A tyrosine on a helix, with an arginine about one turn along, marks this site on a PadR family transcriptional regulator from Krasilnikovia cinnamomea. The binder is a nanobody. Every structure and every verdict on binding here comes from computation, not experiment.

Target: MHRVDTTQLLKGVLDLAVLAVLCEEDGYGYDILRRLRAAGLADVGDASVYGTLRRLFNAGYLTTYVVPSDEGPHRKYYALNPAGRAELQRGGKVWYGFASTMNDLLRERGTA

Starting nanobody: EVQLVESGGGLVQAGGSLRLSCVASGIEVEDVILAWYRQPPGNERDWVATIWDDNTKYADSVKGRFTVSRDNAKNTLYLQMNSLEPEDTATYYCWDDNFDIWGQGTLVTVSS

Numbering is sequential along each chain. Each design makes replacements in the parent, the best nanobody so far, and is compared with it.

The first design makes W to L at position 52 and N to Y at position 98. In CDR2, W52 rests on the target's H74; in CDR3, N98 forms backbone hydrogen bonds with the target's G29 and Y30. What does this do to binding?

Prediction: It impairs binding, and the parent stays. No reliable complex emerges. Leucine may cover H74 poorly, or tyrosine may crowd the target's backbone.

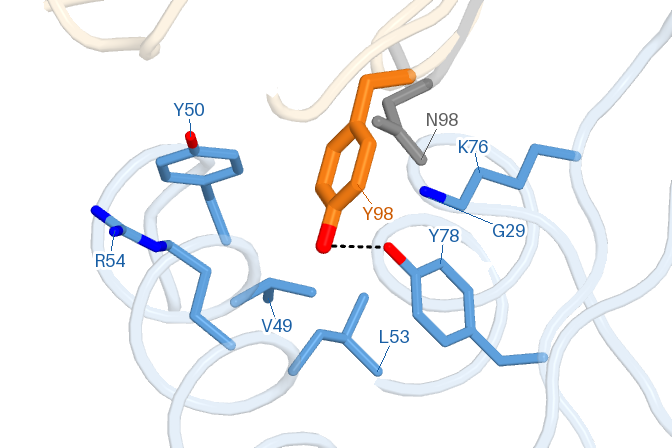
N to Y at position 98 near target G29, Y50 and K76, with the old side chain gray, the new one orange and target residues blue. Throughout, dashed lines are the polar contacts of just the one model drawn; only those that persist from model to model count as bonds in the text.

Now take E to L at position 28 and D to Y at position 100. E28 in CDR1 forms a salt bridge with the target's R54, and D100 in CDR3 forms one with its R75. Would this variant bind better or worse?

Prediction: Neither, it's about the same, so the parent stays. L28 lies against the target's Y50 and R54, while Y100 hydrogen bonds to its Y28 and R75. These gains may offset the lost salt bridges and the binder's lost D97 hydrogen bonds.

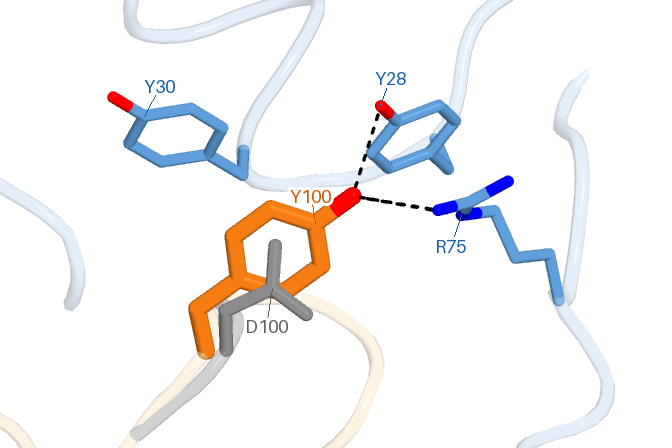
D to Y at position 100, with target Y28, Y30 and R75.

Consider G to P at position 26 and F to L at position 99. G26 only grazes the target's A47 and Y50, whereas F99 nestles among its G29, Y30, L33, D46, V49 and Y50. Is this a gain in affinity?

Prediction: No, it reduces affinity, and the pair is dropped. The model cannot place the binder with confidence. Leucine may underfill the pocket, or proline may distort CDR1.

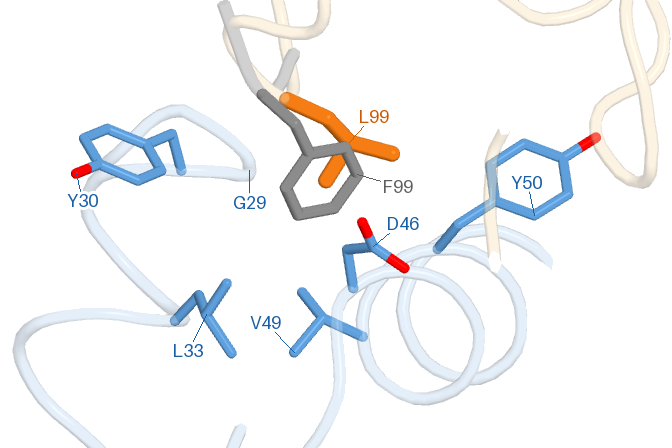
F to L at position 99, with target Y30, L33, V49 and Y50.

Next come I to W at position 27 and D to N at position 97. I27 leans on the target's Y50, and D97 makes hydrogen bonds involving backbone atoms with its R75 and K76. How does binding respond?

Prediction: Binding weakens, and the parent stands. With no trustworthy structure, the cause is open: tryptophan may be too bulky, or the acid may matter beside these basic residues.

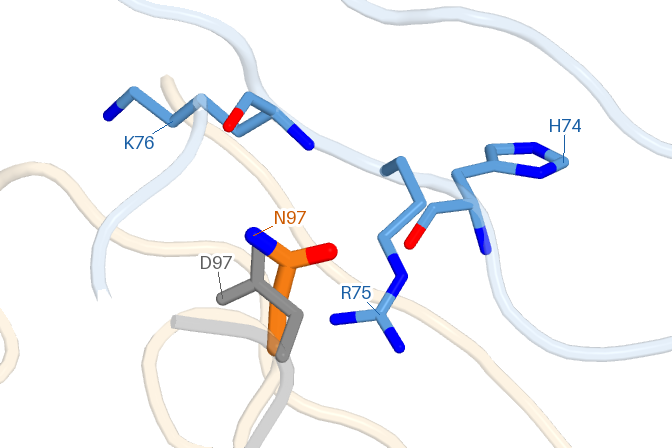
D to N at position 97, with target H74, R75 and K76.

Try D to V at position 31 and V to F at position 32, both in CDR1. D31 hydrogen bonds to the target's Y50 and K76 and pairs with its R54; V32 only brushes Y50. Would you order this over the parent?

Prediction: No, binding drops. No dependable binding mode is found. Valine cannot supply aspartate's polar side-chain contacts, though the added ring could also be responsible.

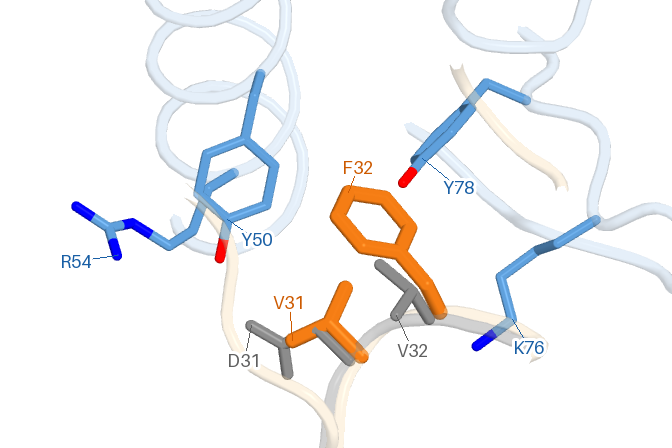
D to V at position 31 and V to F at position 32, with target Y50, R54 and K76.

Another design makes N to T at position 98 and D to E at position 100. N98 holds the backbone of the target's G29 and Y30, and D100 pairs with its R75. Does affinity rise?

Prediction: No, it is essentially unchanged, and the parent remains. Both interactions survive, probably because threonine offers the same backbone and glutamate the same charge.

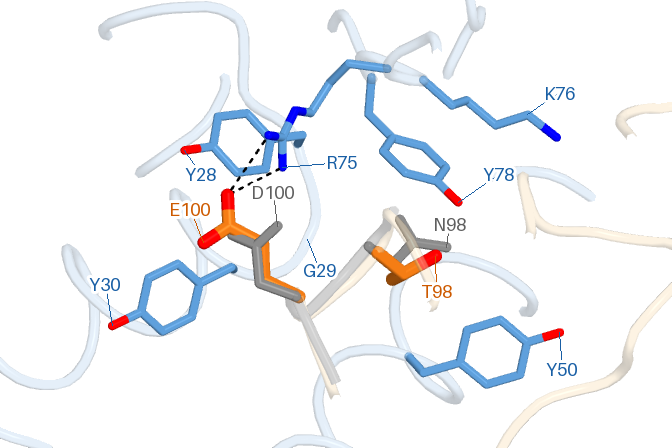
N to T at position 98 and D to E at position 100, with target G29, Y30 and R75.

Return to CDR1 with G to E at position 26 and E to F at position 28. G26 hardly reaches the target, while E28 has its salt bridge to the target's R54 and a backbone hydrogen bond to Y50. What happens to binding?

Prediction: It is enhanced, and this becomes the parent. E26 meets the target's A47, and F28 keeps the backbone bond while covering Y50 and R54. A ring can lie flat against tyrosine and arginine, which may repay the lost salt bridge. Leucine made similar contacts without a net gain, however, and E26 may share the credit.

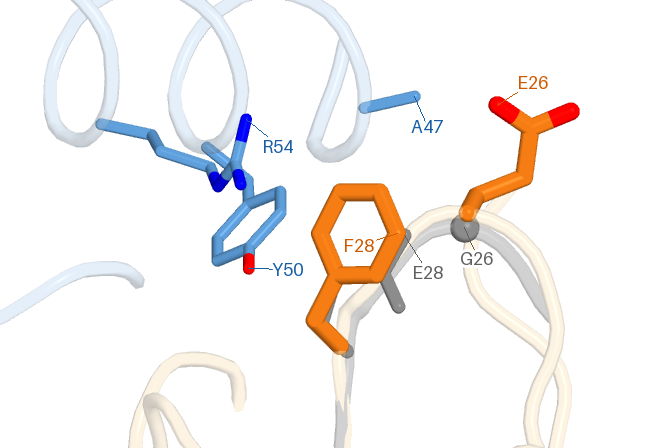
E to F at position 28 and G to E at position 26, with target A47, Y50 and R54.

Now make I to V at position 33 and N to Q at position 98. I33 in CDR1 touches the target's V66, H74, R75 and K76; N98 sits against its G29 and Y30. Is binding better or worse?

Prediction: Much better, and both replacements carry forward. V33 retains only H74. Q98 hydrogen bonds to the backbone of the target's G29 and K76 and keeps the bond with Y30, while the binder's D53 gains a salt bridge to K76. The longer amide plausibly links two parts of the site, although the smaller valine may also help the loops settle.

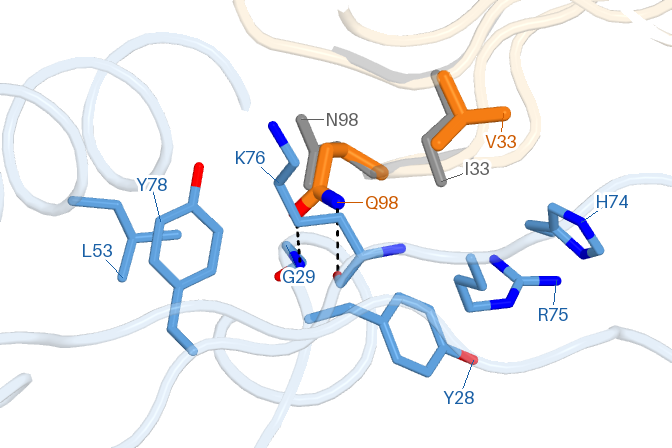
N to Q at position 98 and I to V at position 33, with target G29, H74 and K76.

Take V to W at position 32 and D to E at position 100. V32 skims the target's Y50 and K76, and D100 pairs with its R75. Is this a gain-of-affinity design?

Prediction: No, affinity falls sharply, and the parent stays. W32 presses on Y50 and E100 keeps the salt bridge, but the binder's D53 loses its link to K76. Since E100 appeared harmless earlier, tryptophan's bulk is the likelier cause.

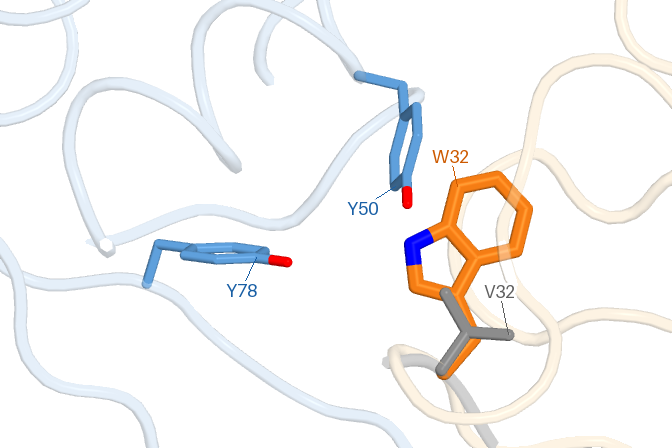
V to W at position 32, with target Y50 and Y78.

Consider E to L at position 26 and A to I at position 35. E26 touches the target's A47, and A35 its P73. What is the effect on binding?

Prediction: Binding is about unchanged, so neither is kept. L26 still meets A47, suggesting that this contact needs no charge. I35 only grazes P73. The binder's Y37 and W47 lose that proline, while its W47 and T50 gain hydrogen bonds to the backbone of target E71, perhaps an even trade.

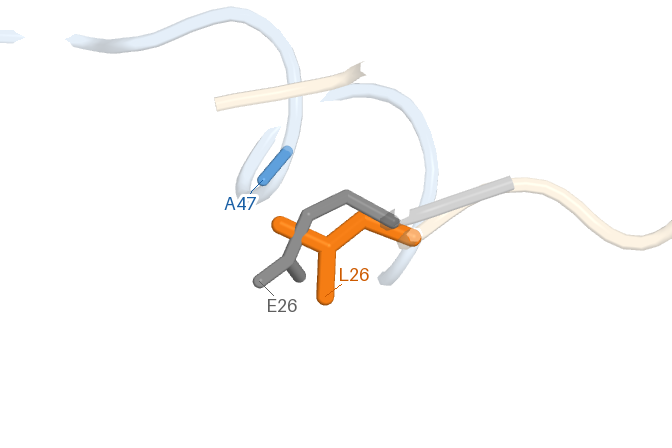
E to L at position 26, with target A47.

In CDR2, try D to Y at position 53 and K to R at position 57. D53 has the salt bridge to the target's K76, and K57 is at the fringe of its H74. Does this variant bind better or worse?

Prediction: Better; binding improves, giving a new parent. Y53 hydrogen bonds to K76, the binder's D31 takes over the salt bridge, and its V32 settles against the target's Y50. R57 stays peripheral, so the rearrangement around K76 is the more likely explanation, though neither replacement is tested alone.

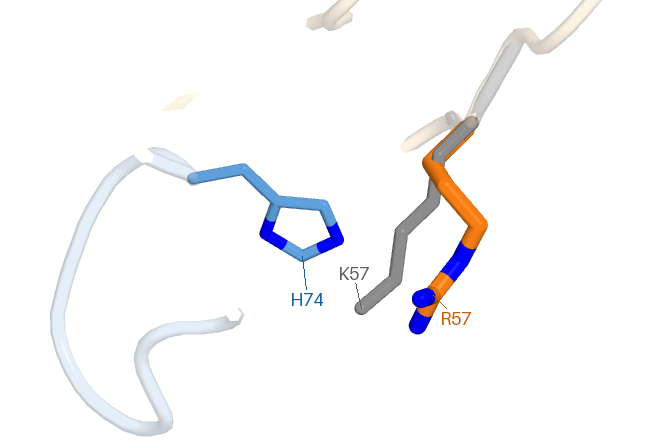
K to R at position 57, with target H74.

Next are Q to P at position 98 and D to E at position 100. Q98 bonds to the backbone of the target's G29, Y30 and K76, and D100 pairs with its R75. Does affinity increase?

Prediction: No, it is greatly reduced, and the parent holds. No credible complex is modelled. Proline is the main suspect, as it lacks both the side-chain amide and a backbone NH.

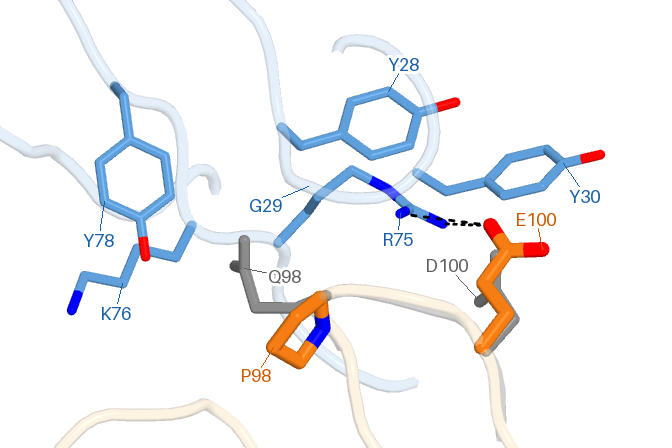
Q to P at position 98 and D to E at position 100, with target G29, Y30, R75 and K76.

Now take F to T at position 28 and D to A at position 31. F28 covers the target's Y50 and R54; D31 hydrogen bonds to Y50 and pairs with K76. What does this do to binding?

Prediction: It severely impairs binding, and the pair is set aside. Both positions keep their backbone hydrogen bonds but lose their side-chain contacts, suggesting that backbone alone is not enough here.

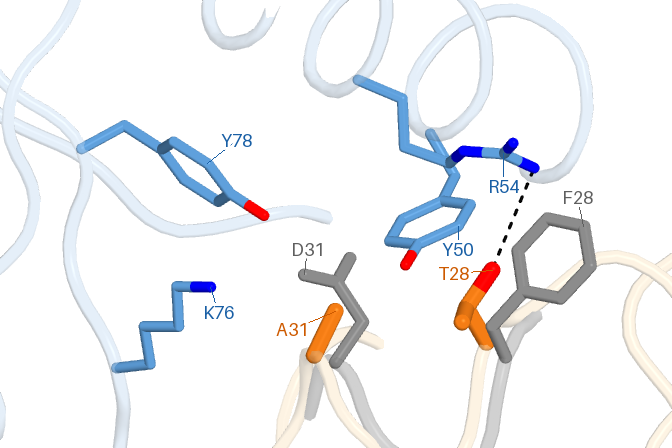
D to A at position 31 and F to T at position 28, with target Y50, R54 and K76.

Consider D to F at position 31 and W to L at position 95. D31 links the target's Y50 and K76, and W95 in CDR3 rests on its P73. Would you choose this over the parent?

Prediction: No, binding is far worse. The binder finds no convincing position. Losing the acid, losing the ring against proline, or both could explain it.

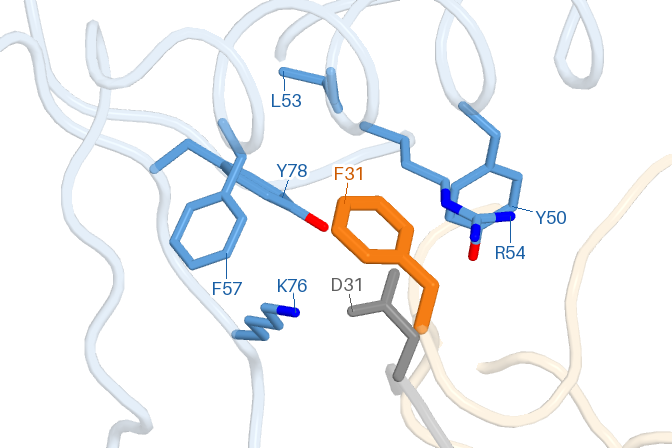
D to F at position 31, with target Y50, R54 and K76.

Try I to F at position 27 and D to I at position 31. I27 lies against the target's Y50, and D31 bonds to its Y50 and K76. Is affinity gained?

Prediction: No, much is lost, and the parent stays. F27 still touches Y50, but I31 shifts to the target's R54 and Y78, and the binder's F28 loses its hold on Y50. CDR1 seems to slip, through either the missing acid or the larger ring.

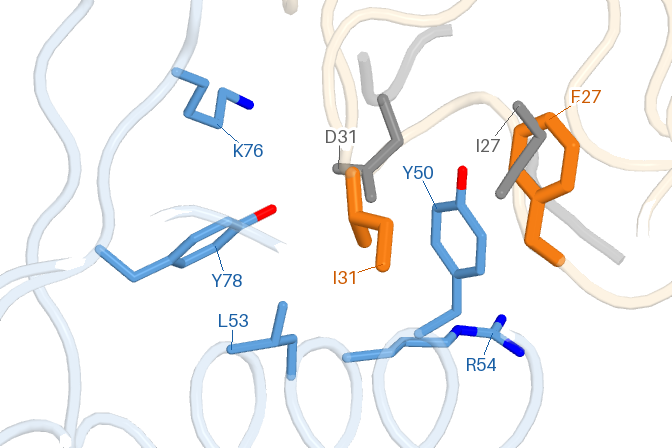
D to I at position 31 and I to F at position 27, with target Y50, R54, K76 and Y78.

Take D to R at position 31 and Q to E at position 98. D31 pairs with the target's K76, and Q98 bonds to the backbone of its G29, Y30 and K76. How does binding change?

Prediction: It weakens drastically, and the parent is retained. No reliable arrangement emerges. Arginine would bring positive charge toward K76, and charged glutamate cannot donate side-chain hydrogen bonds as glutamine can.

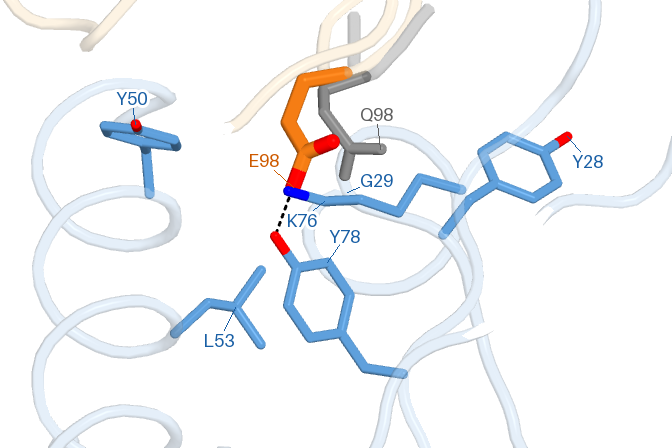
Q to E at position 98, with target G29, K76 and Y78.

The best design overall carries E26, F28, V33, Y53, R57 and Q98. Its interface is modelled with confidence, and it is predicted to bind far better than the starting nanobody.

Final nanobody: EVQLVESGGGLVQAGGSLRLSCVASEIFVEDVVLAWYRQPPGNERDWVATIWYDNTRYADSVKGRFTVSRDNAKNTLYLQMNSLEPEDTATYYCWDDQFDIWGQGTLVTVSS

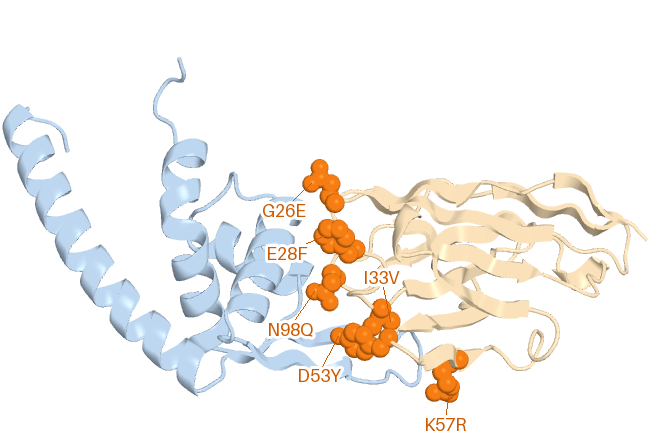
The final complex, with the target pale blue, the binder pale orange and side chains that differ from the start as orange spheres.

What does this target want? The predictions favor surrounding its Y50 with nonpolar side chains: binder I27, a compact V32, an aromatic F28 that also covers target R54, and F99 in the neighboring pocket. They favor aspartate at binder position 31 and glutamine at 98, both reaching target K76, with Y53 adding a hydrogen bond. Binder D97 lies along target R75 and K76, while Y37, W52, W95 and a small V33 cradle target P73 and H74. Binder positions 26 and 100 appear more tolerant.

The predictions discourage replacing D31, placing large rings at 27 or 32, shrinking the aromatics at 28, 52, 95 or 99, and putting proline, tyrosine or glutamate at 98. Because replacements come in pairs, each single-position lesson remains an inference, firmest at position 31, where every design that removes the aspartate is predicted to bind worse.